User: The target is the Tir chaperone family protein CesT: MYKKFDDLLNDLARSRPTEQSKDGRLFFFNEQPVALIPGEMEGVHWMDIHIELKRFHVDTLAAALKVLQANLEMGSSTPIPTWFAINDKTSKLVFINRLDWRYITAKVLEDHILRCIEQMGEALRTEGV
The starting design is a 63-residue minibinder: MSEYEKELFRLLKKGTKKETVEYVEKHGIMPPPKSEESYRFMKLVLEDSVESIIFRIRYRASQ
Where does it sit?

Model: Binder helix 1 lies against target L61, L65 and L68, a loop passes target Q69 and L72, and helix 3 runs from target W83 to S91. All structures and binding changes here are computed predictions, not measurements. Each candidate is compared with the template, the best design so far.

User: Describe the change in predicted affinity from the binder replacements D48->G and I53->W.

Model: Predicted affinity falls. In helix 3, D48 has no steady target contact, while I53 rests against target A64 and L68. The candidate has no reliable pose. Tryptophan may crowd that patch, or glycine may loosen the helix.

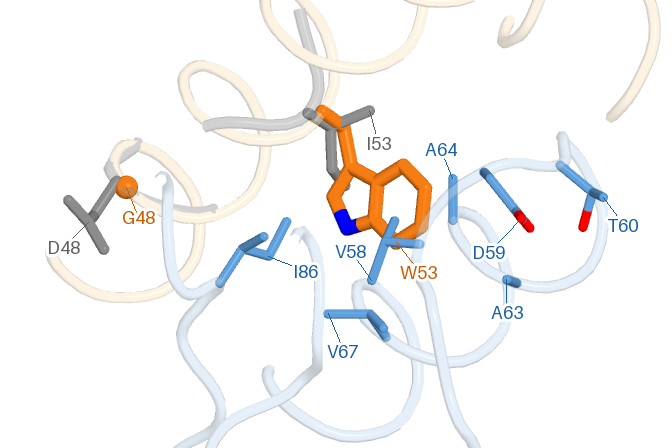
I53->W and D48->G near target V58, A64 and I86, with old side chains gray, new ones orange and target residues blue. These views use one predicted model apiece and draw its polar contacts as dashes; the text counts only contacts that most of the models share.

User: I'm worried L8->P might wreck binding. Should I be?

Model: Yes, binding is predicted to worsen. L8 in helix 1 covers target L65 and L68, and with proline no convincing complex emerges. Proline probably both disturbs the helix and gives up that hydrophobic contact.

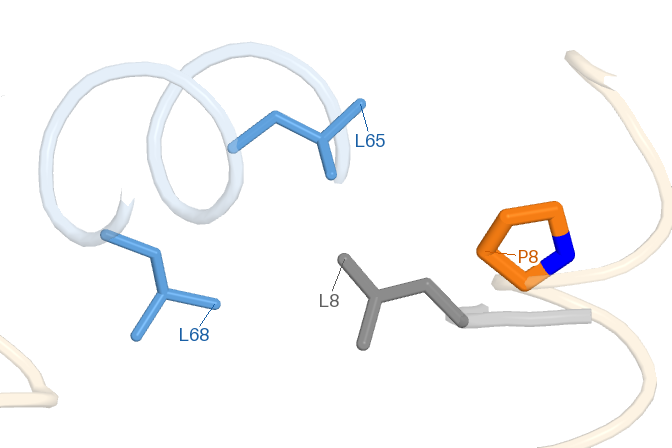
L8->P beside target L65 and L68.

User: What happens to affinity when R56->F and R60->K are introduced?

Model: Modelled affinity falls. Late in helix 3, R56 hydrogen-bonds to target S91, and R60 to the backbone of target D88. The candidate cannot be placed confidently. Phenylalanine's side chain cannot make such a bond and lysine has less reach than arginine, so either replacement could contribute.

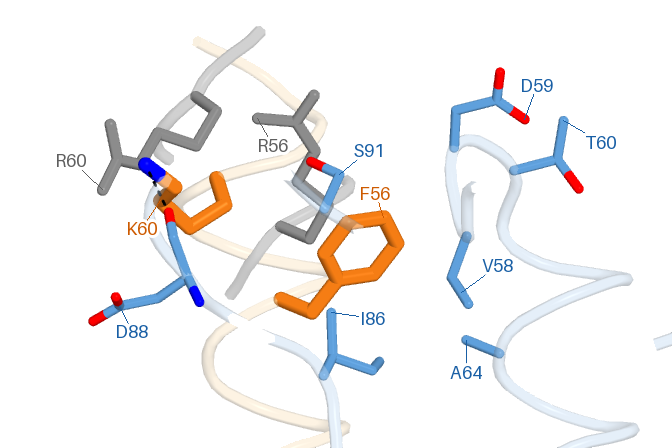
R56->F and R60->K near target D88 and S91.

User: Choose one label for M42->Q with L46->D: beneficial, detrimental or neutral.

Model: Detrimental, by prediction. In helix 3, M42 lies against target L72 and G75, and L46 grazes target L68 and L72. The new pose is uncertain. A charged aspartate beside those leucines is a plausible cost, though it isn't tested alone.

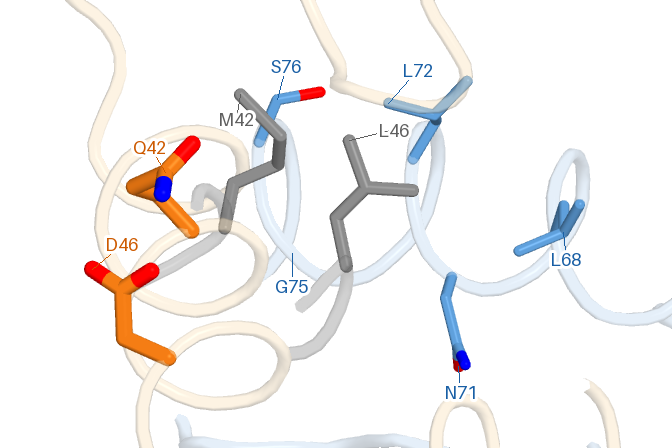
M42->Q and L46->D near target L68, L72 and G75.

User: How does the candidate with E5->H and V45->L compare with the template?

Model: Its predicted affinity falls short. E5 in helix 1 touches target L65, and V45 in helix 3 fits against target N71 and W83. No dependable pose remains. Leucine may fit that space poorly, but the histidine could also matter.

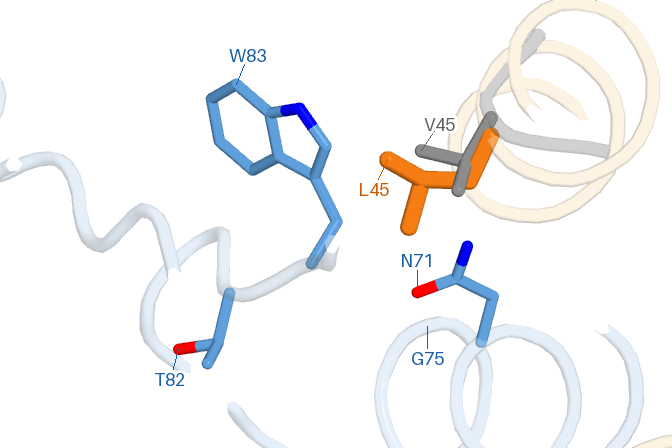
V45->L beside target N71 and W83.

User: Verdict on I29->L with D48->L?

Model: Detrimental to predicted binding. Binder loop residue I29 hydrogen-bonds through its backbone to target Q69, and binder D48 has no steady partner. The candidate's placement is unresolved. Leucine offers the same backbone, so the contacts don't explain the loss.

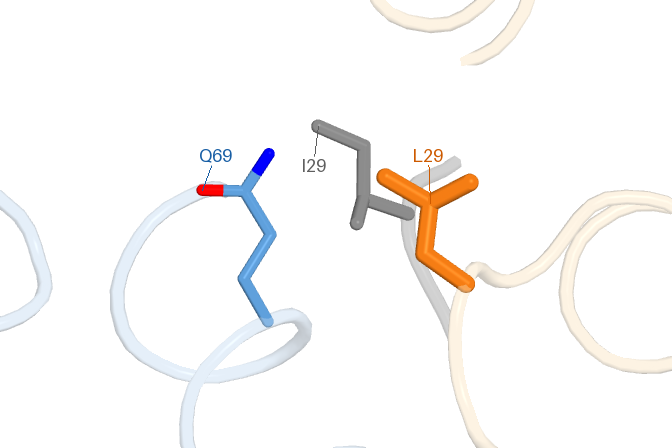
I29->L beside target Q69.

User: Describe the change in predicted affinity from D48->Q alone.

Model: Predicted affinity holds about steady. Neither side chain keeps a target contact, suggesting the negative charge is dispensable here. The starting design remains the template.

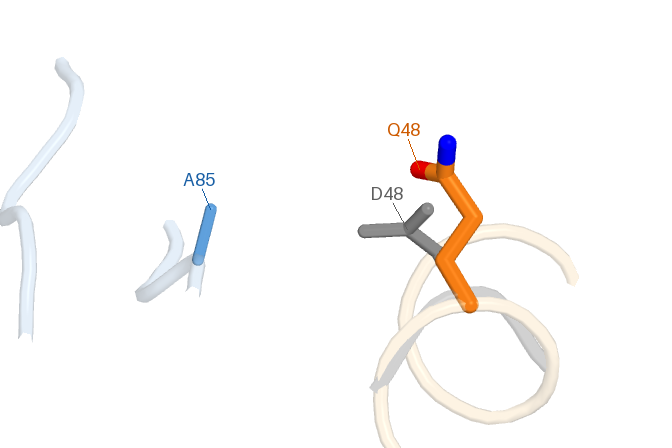
D48->Q near target A85.

User: Should I worry that F41->L and M42->T might wreck binding?

Model: Yes, binding is expected to weaken. In helix 3, F41 rests on target P81 and W83, and its neighbor M42 on target L72 and G75. With both shortened, no trustworthy arrangement appears. The smaller side chains may fail to reach this surface, and threonine is also less favorable in a helix, but their effects can't be separated.

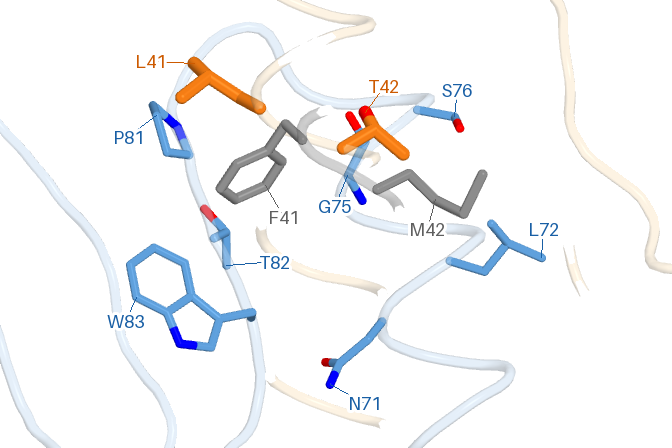
F41->L and M42->T near target L72, G75, P81 and W83.

User: What happens to affinity when I29->N and F55->N are introduced?

Model: Predicted affinity rises, and this candidate becomes the template. Binder N29 keeps the backbone bond to target Q69. In helix 3, N55 meets target D88, whereas F55 has no steady contact. A polar side chain may suit that acidic neighbor, though neither replacement is isolated. Elsewhere, binder L44 and D48 engage target W83 and binder L46 settles on target L72, while binder K34 leaves target S77 and binder M42 leaves target L72 and G75.

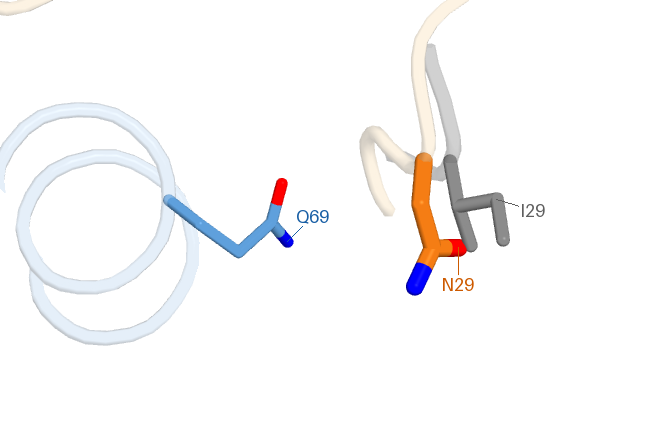
I29->N beside target Q69.

User: Choose one label for S52->N with R56->D: beneficial, detrimental or neutral.

Model: Detrimental, with a large predicted loss. In the template's helix 3, S52 sits against target A85 and hydrogen-bonds to the backbone of target I86. Binder R56 lies along target I86, D88 and S91, bonding to the D88 backbone. The candidate has no credible pose. Asparagine may be too large for serine's close approach to the strand, and aspartate would put a short, negative side chain beside the acidic target D88.

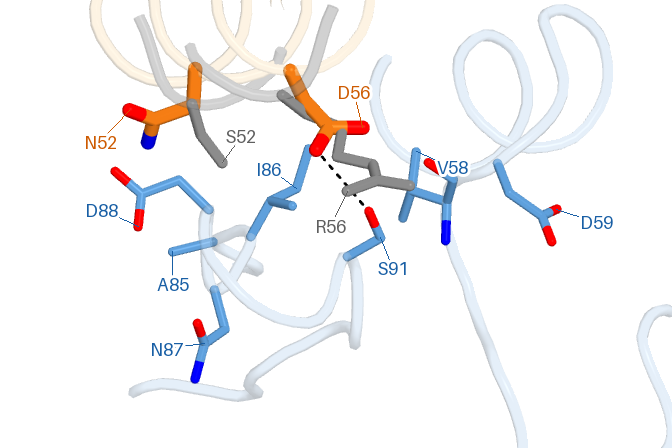
S52->N and R56->D near target A85, I86, D88 and S91.

User: How does F41->R compare with the template in affinity?

Model: It is predicted to outperform the template, and is carried forward. Binder F41 touches target G75, P81, T82 and W83, while R41 keeps only P81. Binder L44 and D48 also lose target W83. In exchange, binder L8 moves from target L65 to L68, and binder L12 and V24 gain target L61 and L72, respectively. The local contacts don't explain the improvement, which may come from how the rest of the binder settles.

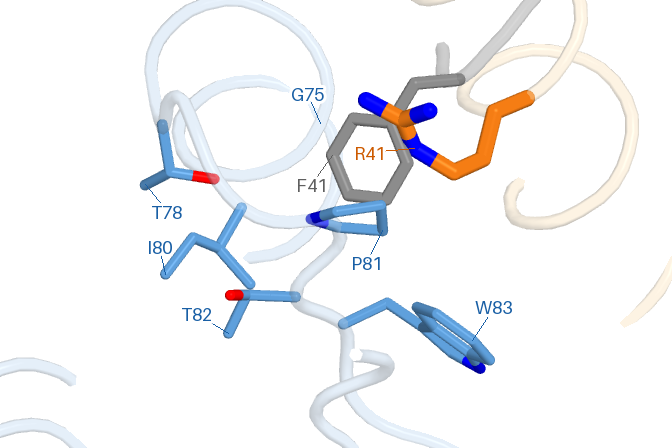
F41->R near target G75, P81, T82 and W83.

User: Verdict on L12->V with V24->T?

Model: Strongly detrimental to modelled binding. L12 in helix 1 meets target L61, and V24 in helix 2 meets target L72. Where the candidate sits is unclear. Valine shortens one side chain and threonine adds a hydroxyl to the other, so both could weaken packing against these leucines or within the binder itself.

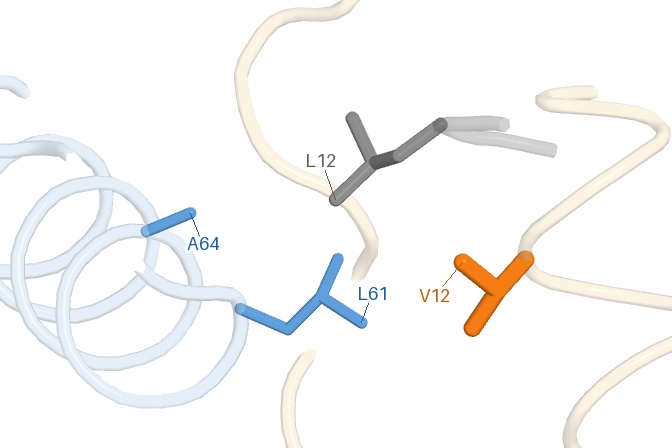
L12->V near target L61 and A64.

User: Describe the change in predicted affinity from L8->Q and I53->W.

Model: Predicted affinity falls sharply. Binder L8 rests on target L68, and binder I53 fits among target A64, L68 and I86. No reliable complex is found after the replacements. Glutamine brings a polar group to a hydrophobic surface, and tryptophan adds considerable bulk. Both candidates carrying I53->W so far fare worse, which suggests limited room, although each has a second replacement.

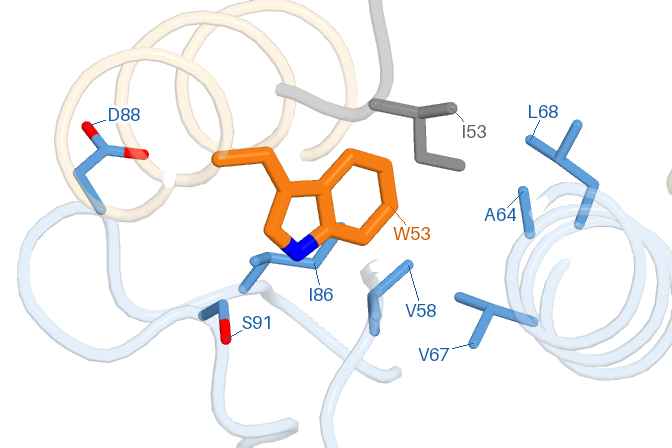
I53->W near target A64, L68 and I86.

User: I'm worried N55->K and R56->W might wreck binding. Should I be?

Model: No, they are predicted to enhance it, and both join the template. Binder N55 has no steady contact by this stage, and K55 only brushes target D88. Binder R56 bonds to the target D88 backbone and touches S91, whereas W56 spreads across target V58, T60, L61, A64, I86, D88 and S91, with a hydrogen bond to S91. Tryptophan looks like the main contributor, since it combines a broad hydrophobic ring with a hydrogen-bond donor, but it isn't tested alone.

The pose also shifts. Binder R41 reaches target P79 and bonds to the T78 backbone, binder L8 returns from target L68 to L65, and binder L12 and V24 lose their contacts with target L61 and L72.

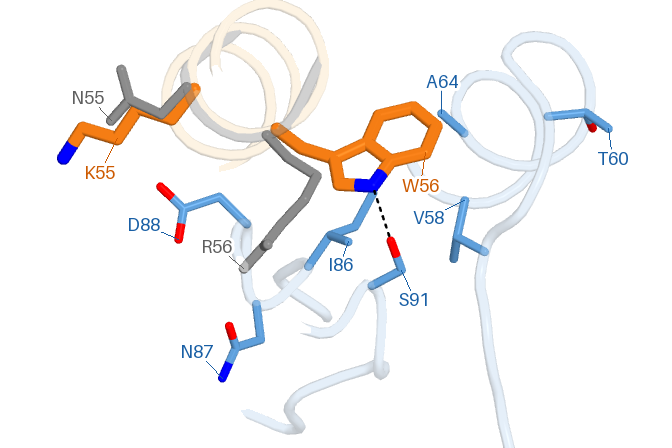
N55->K and R56->W near target V58, A64, I86, D88 and S91.

User: What happens to affinity when F9->V and D48->Q are introduced?

Model: Computed affinity rises, making this the new template. In helix 1, F9 covers target L61 and L65, while V9 keeps only L61. Binder Q48 stays against target W83 but gives up the salt bridge that D48 now makes with target R98. Binder R41 gains packing against target T78. Since both replaced positions lose contacts, the reason for the gain is unclear. D48->Q alone is about neutral in the starting design, but its surroundings differ here, so valine can't take sole credit.

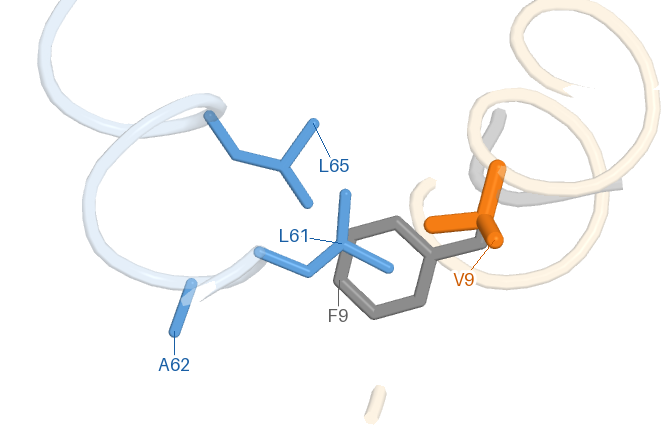
F9->V near target L61, A62 and L65.

User: Choose one label for V9->I with Y59->I: beneficial, detrimental or neutral.

Model: Neutral, as predicted affinity stays about the same, so the template stands. Binder I9 keeps valine's contact with target L61 and adds L65. Near the end of helix 3, Y59 lies on target D88 and K89, while I59 reaches only D88, and binder W56 loses its D88 contact. The gains and losses may cancel, or each may matter little.

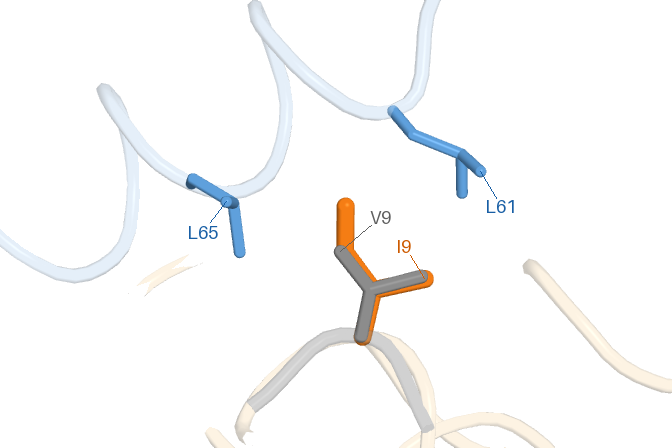
V9->I beside target L61 and L65.

User: How does the candidate with M42->Q and Q48->L compare with the template?

Model: It matches the template closely in predicted affinity and isn't carried forward. Binder position 42 touches target S76 with either side chain, and position 48 likewise stays on target W83. Binder V45 gains target G75 and P81, and binder S49 gains packing on target N71. Meanwhile, binder R41 loses its bond to the target G75 backbone and its packing on T78, and binder L44 leaves target R98. In this pose, both replaced positions seem to accept polar or hydrophobic side chains.

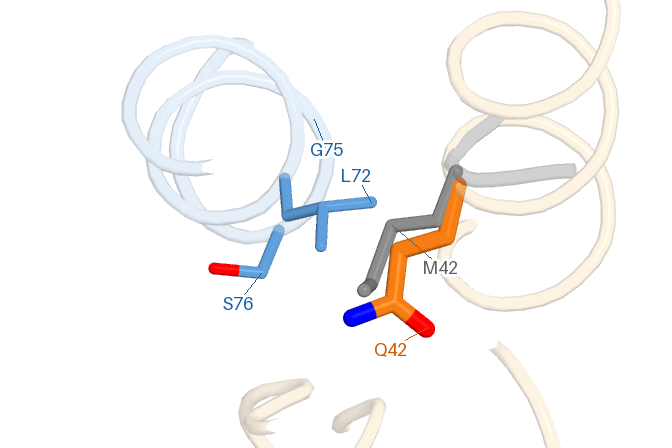
M42->Q near target L72, G75 and S76.

User: Verdict on V45->M with W56->H?

Model: Detrimental to predicted binding. Binder M45 keeps valine's contact with target N71 but trades W83 for L72. Binder H56 bonds to the target V58 backbone and touches I86 and S91, but lacks tryptophan's packing on target L61, A64 and D88 and its hydrogen bond to S91. Elsewhere, binder L8, V9 and V24 gain contacts with target leucines, while binder E5 leaves target L65 and binder N29 and R41 lose their bonds to target Q69 and G75. The smaller ring probably fills the hydrophobic patch less well, though methionine may share the blame.

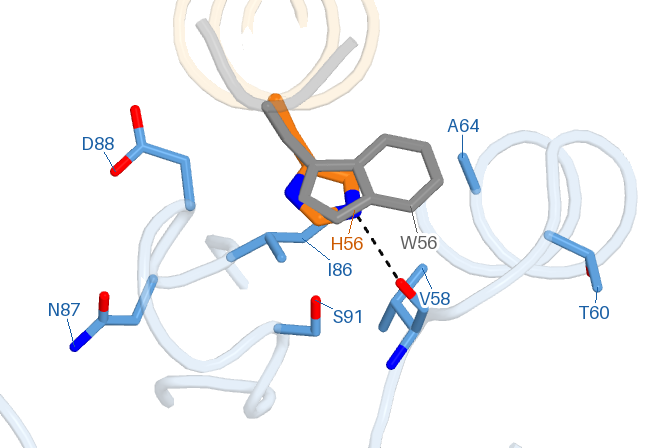
W56->H near target V58, A64, I86 and S91.

User: Which design comes out best overall?

Model: The template carrying F9->V, I29->N, F41->R, D48->Q, F55->K and R56->W relative to the start. It is predicted to bind far better than the starting design, and its interface is modelled with confidence.
Its sequence is: MSEYEKELVRLLKKGTKKETVEYVEKHGNMPPPKSEESYRRMKLVLEQSVESIIKWIRYRASQ

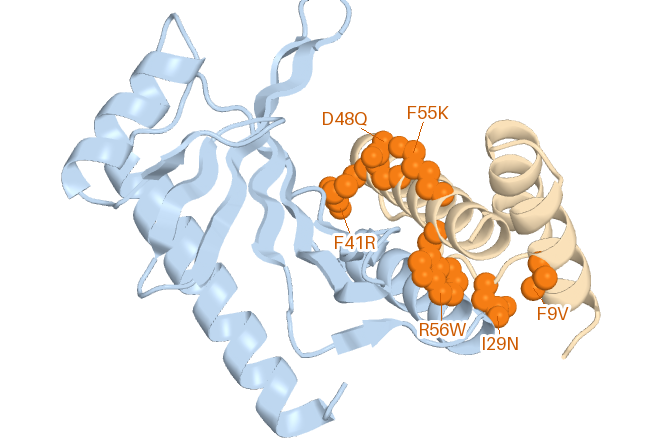
The whole final complex, with the target pale blue, the binder pale orange and side chains that differ from the start as orange spheres.

User: What does this target want from a binder?

Model: The predictions favor an interface carried mainly by binder helix 3. Tryptophan at 56 covers target V58, L61, A64 and I86 while bonding to S91, and a medium-sized hydrophobic side chain at 53 fits target A64 and L68. Small binder residues suit the close approaches: V45 against target N71 and W83, S49 bonding to target N71, and S52 bonding to the target I86 backbone. Arginine at binder 41 reaches the backbone of target G75 and T78.

In support, hydrophobic binder residues at 8, 9, 46 and 57 cover target L61, L65 and L72, and the backbone at binder 29 bonds to target Q69. Binder positions 9, 42, 48 and 59 appear to allow some variation in the final pose.

The predictions disfavor proline or glutamine at binder 8, aspartate at 46, extra bulk at 45, 52 or 53, shortening 12 while making 24 polar, and phenylalanine, aspartate or histidine at 56. Apart from the proline, these cautions come from paired replacements, so each is an inference about the individual position.